Designing a minibinder against a DUF5071 domain-containing protein

An asparagine, set between a methionine and a tryptophan in a surface loop, is the landmark of this site. The target is a DUF5071 domain-containing protein from Eubacteriales, and the binder is a 78-residue miniprotein.

Target sequence: MADITEIMDMLDWHMSSEIQAEGISLARNIETIIPFIQPLTPKYNKNVWENCAVIISERSDKEIKPHLPKVLEWLQDMNWPGAFCILDRLKNYSDKNSVLSAISICIQKAKDCNDEIWEDNLLTLQRMLL

Starting binder sequence: MKVKYSLEEISPDRSRLLDEDGKVIAYAERKERKDGSLYWVYRFLDESGEVYARYRADSHAELLDYLNARNGKMYPIL

The two are predicted to dock like this:
Amino acid sequence: MADITEIMDMLDWHMSSEIQAEGISLARNIETIIPFIQPLTPKYNKNVWENCAVIISERSDKEIKPHLPKVLEWLQDMNWPGAFCILDRLKNYSDKNSVLSAISICIQKAKDCNDEIWEDNLLTLQRMLL
Amino acid sequence: MKVKYSLEEISPDRSRLLDEDGKVIAYAERKERKDGSLYWVYRFLDESGEVYARYRADSHAELLDYLNARNGKMYPIL
Repeated sequence: MADITEIMDMLDWHMSSEIQAEGISLARNIETIIPFIQPLTPKYNKNVWENCAVIISERSDKEIKPHLPKVLEWLQDMNWPGAFCILDRLKNYSDKNSVLSAISICIQKAKDCNDEIWEDNLLTLQRMLL
Repeated sequence: MKVKYSLEEISPDRSRLLDEDGKVIAYAERKERKDGSLYWVYRFLDESGEVYARYRADSHAELLDYLNARNGKMYPIL
């Protein structure tokens, strides 16, 4: 069974489409989404985020729920790889109130940091859910 | 289409992104996070000179890798 490091190497957007697809398939055996939430190391950062977002989007609402505020940080920049994938996934979240609660937390964080772009993106998702 | 990009430093905290023809296609501003770490915000210009897209990166190298992977395409501001 491939470990997380082997999977992350395959998720790099410089890899062939076949290798990236195999990495996504193998990622289904990783029990937690934590490694796939916007990894920021010298080796794994935005170069793997598109595929990480796909992996997260395949997971259940239950598995995503404890990480909703961290996942919402992806909306800080809609050009970040995977950002639209995350937006679409959260639009289709069944328990709307859980996402709305996490959005409220993140809106306050955005205001505290004067992050007008993140705040606007969060308000856009909020409107889509109401 | 492969497009070559370069960064021209204006000051330690400001740079210009140029396409292969020397046209300014974005301005970059260095920013600081709460923990003191630094990053860049790139503001991309349309044909009229108006900002239509933004990108946040930790370095110019990350931005250039992104642009090459996206063949220069940016999604407009929501």

In the starting model, the binder's fifth strand, first helix and C-terminal loop gather around that asparagine, target Asn79. All structures and shifts in binding described here come from computation, not experiment. Each step makes one or more replacements in the current lead, the best binder so far, and is compared with it.

1. What does R56Y, in the binder's fifth strand, do? Result: predicted binding is much weaker. Binder Arg56 forms a salt bridge with target Asp115, hydrogen bonds to the backbone of target Gln76, and lies against Asp77 and Trp80. Tyrosine has no positive charge to offer Asp115, which probably explains much of the loss.

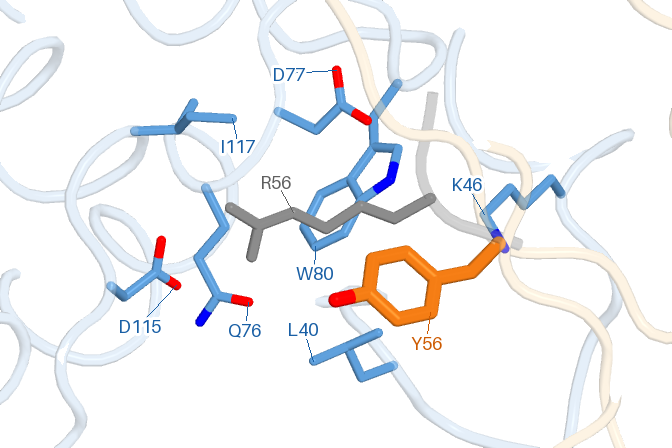
R56Y, with the old side chain in gray, the new one in orange, and target residues including Gln76, Asp77, Trp80 and Asp115 in blue. Dashes in these pictures mark polar contacts in a single prediction; some don't hold up in repeat predictions, and the text doesn't count them.

2. How does Y75S, in the C-terminal loop, fare? Result: the variant is predicted to bind worse. Binder Tyr75 rests against target Asn79 and Phe84, and its backbone hydrogen bonds to Asn79. Serine could in principle keep that bond, but seems too small to replace the ring.

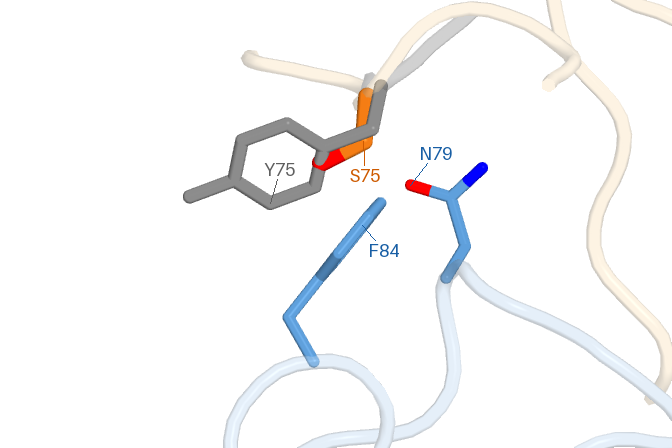
Y75S beside target Asn79 and Phe84.

3. What follows from R56E, a charge reversal in the fifth strand? Result: predicted affinity falls. Glutamate cannot form arginine's salt bridge and may be repelled by target Asp77 and Asp115. Neither it nor the tyrosine variant is modelled reliably on the target, so why tyrosine costs more is unclear.

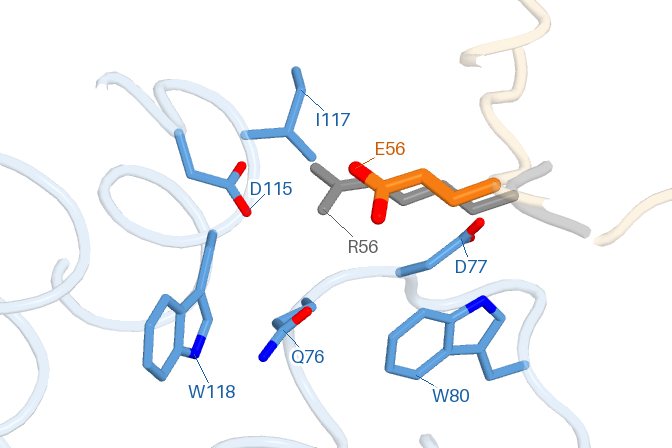
R56E with target Gln76, Asp77, Trp80 and Asp115.

4. What happens with L78R, at the binder's last residue? Result: predicted binding is weaker. Binder Leu78 sits against target Met78 and Phe84. That nonpolar patch is presumably a poorer home for a charged side chain than for leucine.

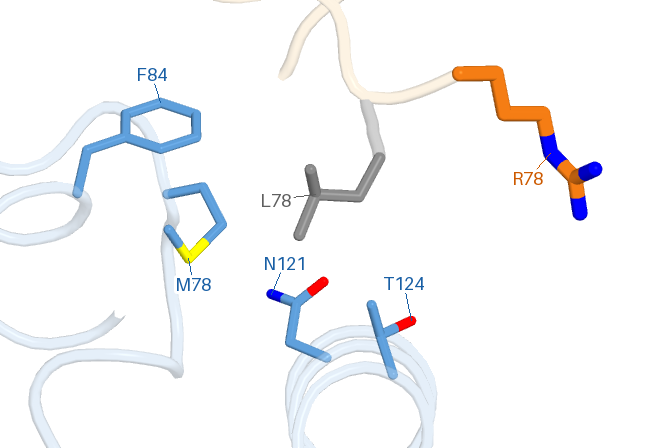
L78R laid onto the earlier design's pose, near target Met78, Phe84, Asn121 and Thr124.

5. How does the C-terminal loop respond to M74Y? Result: the design is predicted to bind far more weakly. Binder Met74 touches target Asn79. A broad, rigid ring may not fit where the flexible methionine does, though the variant's placement is too uncertain to show a clash.

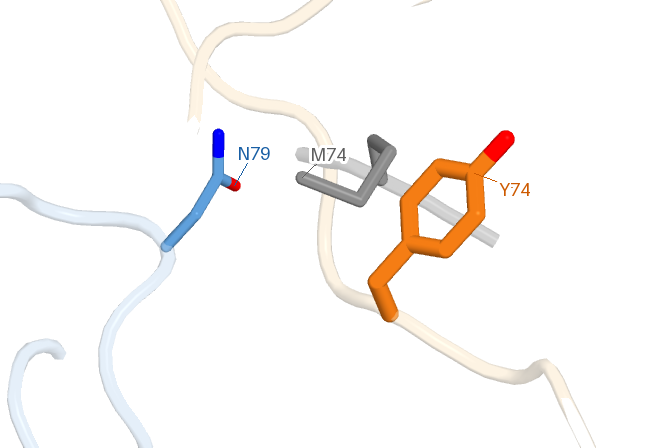
M74Y next to target Asn79.

6. What is the effect of Y75T, one position along? Result: predicted affinity falls. Threonine is a methyl group larger than serine, yet probably still cannot span target Asn79 and Phe84 as tyrosine does. Keeping a hydroxyl group appears not to be enough.

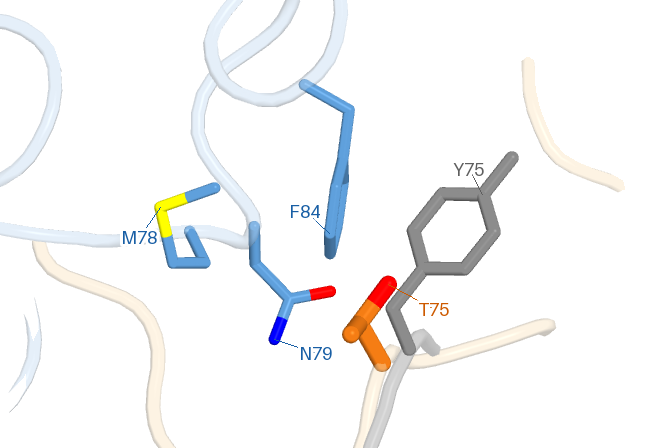
Y75T with target Met78, Asn79 and Phe84.

7. What comes of R54M, in the fifth strand? Result: predicted binding is stronger, and this variant becomes the current lead. Like the arginine before it, binder Met54 contacts target Ile117 and makes a backbone hydrogen bond to target Asn79. The unchanged contacts do not explain the gain, but an uncharged chain may be a better neighbor for the nonpolar isoleucine.

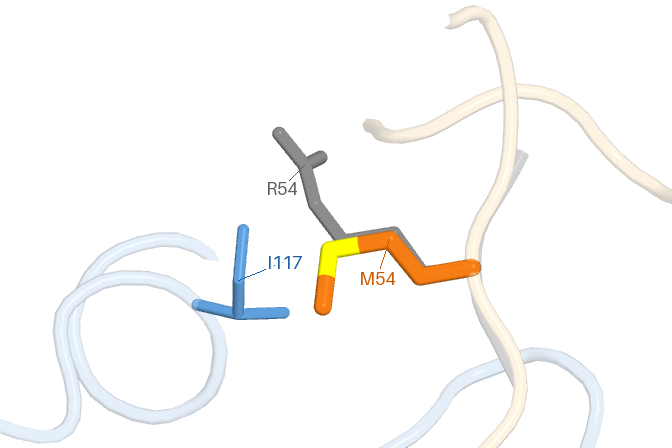
R54M beside target Ile117.

8. How does the same strand take M54A/R56Y? Result: predicted affinity falls sharply. Alanine shortens the side chain that meets target Ile117, while tyrosine removes the charge paired with target Asp115. R56Y was very costly alone in step 1 and could account for this loss, so the alanine's effect is unknown.

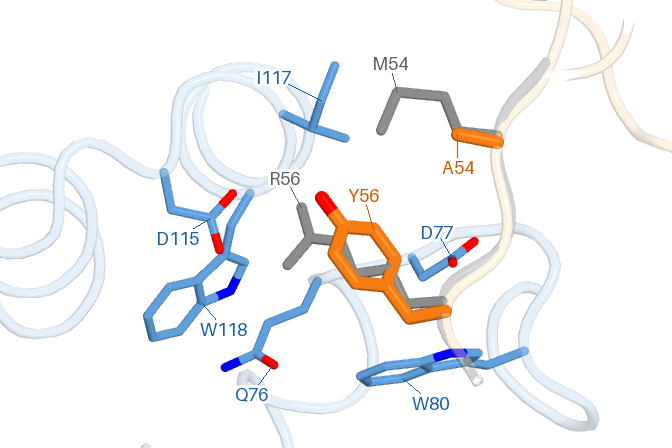
M54A/R56Y laid onto the earlier design's pose, with target Asp77, Trp80, Asp115 and Ile117.

9. What does Y75L do in the C-terminal loop? Result: the variant is predicted to bind much worse. Leucine offers nonpolar bulk but lacks the flat aromatic face that tyrosine presents to target Asn79 and Phe84. Together with serine and threonine, it suggests that the ring's shape and reach matter.

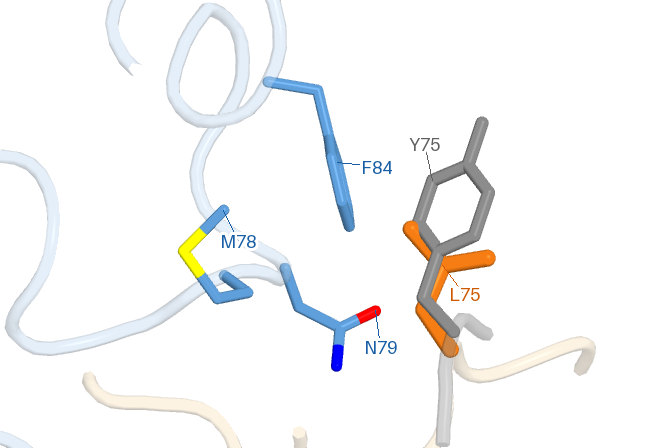
Y75L near target Met78, Asn79 and Phe84.

10. What happens when D58L/E62V replaces acidic residues in a loop and the first helix? Result: predicted binding is far weaker. Binder Glu62 forms a salt bridge with target Lys46, which valine cannot do, whereas binder Asp58 has no lasting contact with the target. The lost bridge is a plausible cause, but a disturbed binder loop could also contribute, and neither replacement is tested alone.

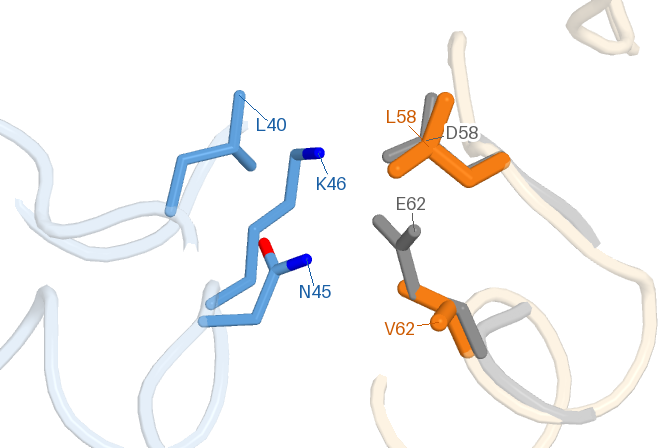
D58L/E62V laid onto the earlier design's pose, with target Leu40, Asn45 and Lys46.

11. How does R70V, in the first helix, turn out? Result: predicted affinity falls steeply. Binder Arg70 only grazes target Asn79 in the current lead, so its contacts do not account for so large an effect. The long side chain may help hold the binder's own structure in place.

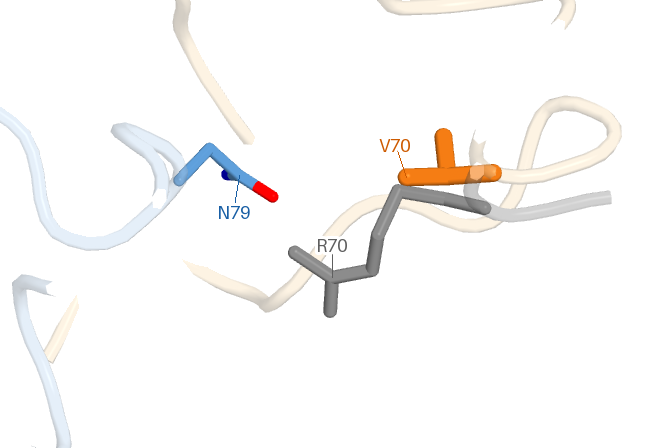
R70V near target Asn79.

12. What about A69V, in the same helix? Result: the design is predicted to bind much more tightly, and it becomes the current lead, with Met54 retained. Binder Ala69 touches target Trp13, while Val69 reaches both Trp13 and His14. The added methyl groups probably fill space against these rings.

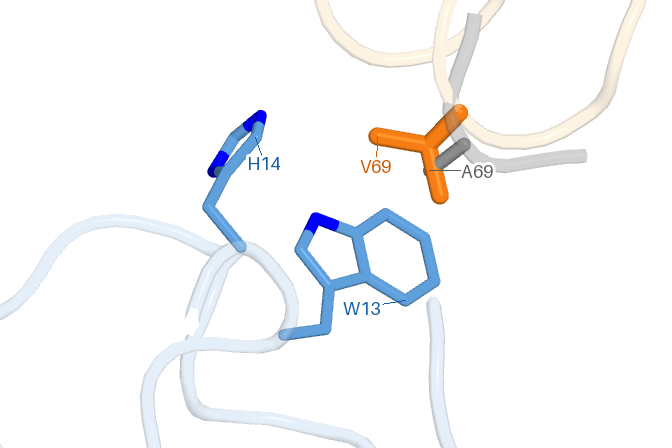
A69V with target Trp13 and His14.

13. What is the outcome of M74H/Y75H in the C-terminal loop? Result: predicted binding is much weaker. Polar imidazoles replace the methionine that meets target Asn79 and the tyrosine that meets Asn79 and Phe84. Both positions are sensitive in earlier steps, so either replacement, or both, could be responsible.

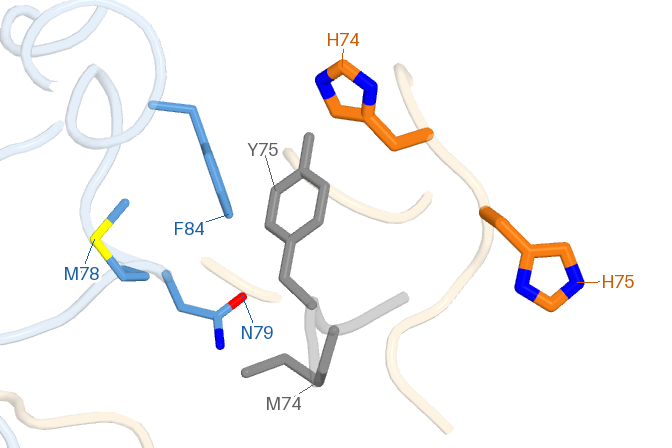
M74H/Y75H laid onto the earlier design's pose, beside target Met78, Asn79 and Phe84.

14. How does M74I/I77L, in that loop, compare with the current lead? Result: predicted affinity rises, and both replacements are carried forward. Binder Ile74 keeps methionine's contact with target Asn79. Binder Leu77 reaches target Ile117, where Ile77 has no consistent partner, and binder Leu78 now also meets target Thr124. The tail may settle more closely on the target, but the gain cannot be assigned to either replacement.

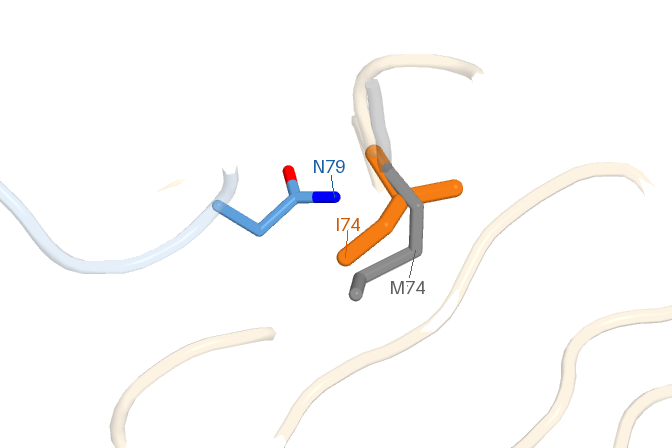
M74I beside target Asn79.

15. What does Y55E do in the fifth strand? Result: the variant is predicted to bind far worse. Binder Tyr55 lies against target Asn79 and Trp80. Glutamate gives up that aromatic surface and brings a negative charge near target Asp77, and both changes may hurt.

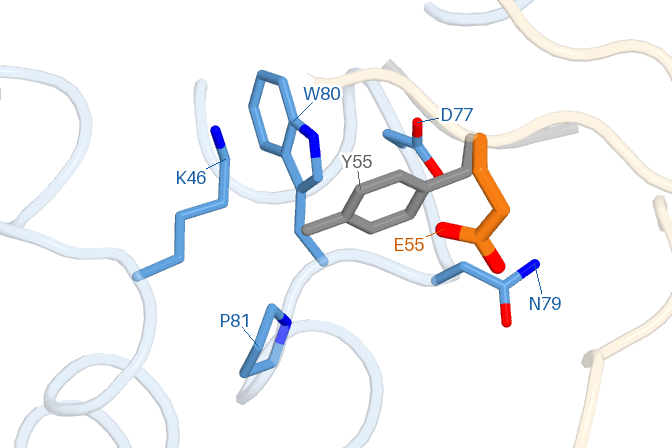
Y55E laid onto the earlier design's pose, with target Asp77, Asn79, Trp80 and Pro81.

16. How does M54Q, at the neighboring position, fare? Result: predicted binding is about the same, and the current lead keeps methionine. Binder Gln54 preserves the backbone hydrogen bond to target Asn79 and the contact with Ile117, while binder Arg56 gains packing against target Gln76. Since a polar, neutral chain serves as well, the gain in step 7 may owe more to removing arginine than to adding hydrophobicity.

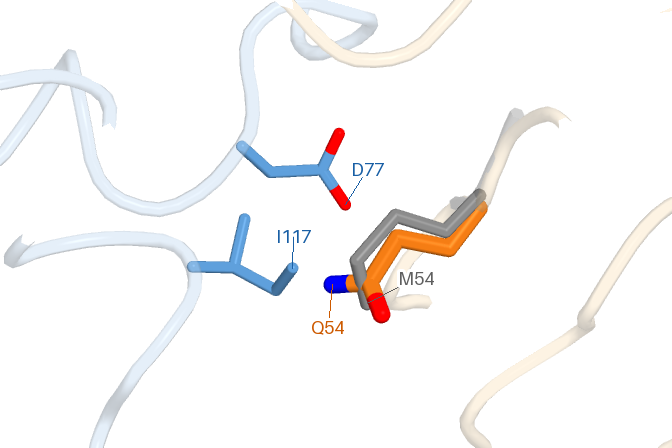
M54Q with target Asp77 and Ile117.

17. What follows from A53E, also in the fifth strand? Result: there is a large fall in predicted affinity. Binder Ala53 makes only glancing contact with target Asn79, so losing that contact is an unlikely explanation. A longer, charged side chain may crowd the asparagine, although there is no dependable model of this complex to confirm it.

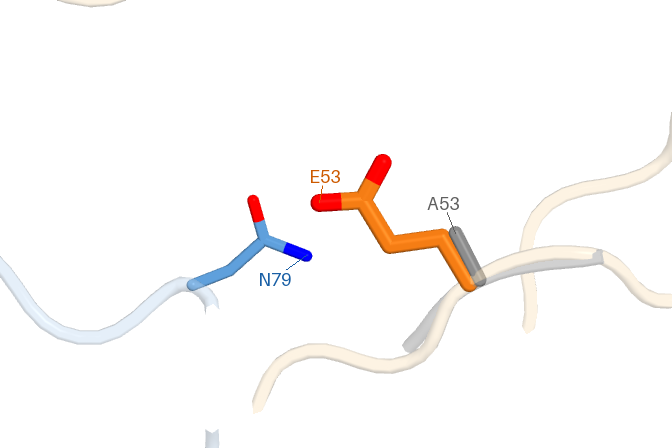
A53E laid onto the earlier design's pose, next to target Asn79.

The best design overall comes from step 14 and carries R54M/A69V/M74I/I77L. It is predicted to bind much more tightly than the starting binder, and its interface is modelled with confidence. In that model, binder Asp65 also hydrogen bonds to target His14, binder Arg70 rests on target Trp13, and binder Leu78 extends to target Asn121.

Final binder sequence: MKVKYSLEEISPDRSRLLDEDGKVIAYAERKERKDGSLYWVYRFLDESGEVYAMYRADSHAELLDYLNVRNGKIYPLL

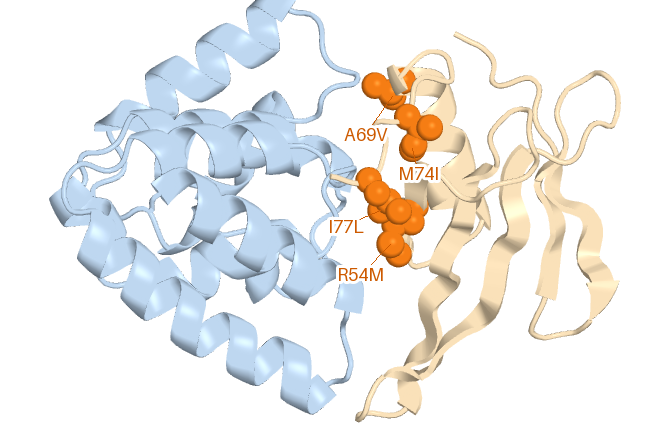
The whole final complex, with the target in pale blue, the binder in pale orange, and side chains that differ from the start as orange spheres.

The predictions favor a binder that closely surrounds target Asn79, with backbone hydrogen bonds from binder positions 54 and 75 and tyrosine rings at 55 and 75 that also meet target Trp80 and Phe84, respectively. Binder Tyr66 hydrogen bonds to Asn79 too, though no step tests it. They also favor complementary charges: binder Arg56 opposite target Asp115 and, less certainly, binder Glu62 opposite target Lys46.

Around this core, the preferred binder side chains are valine at 69 against target Trp13 and His14, leucine at 78 against target Met78 and Phe84, and a long, neutral chain at 54 beside target Ile117. Binder Ile74 and Leu77 are supported as a pair. The predictions argue against giving up the binder's arginines at 56 and 70, putting small or aliphatic residues at 75, placing a bulky ring at 74, or introducing glutamate at 53 or 55 or arginine at 78.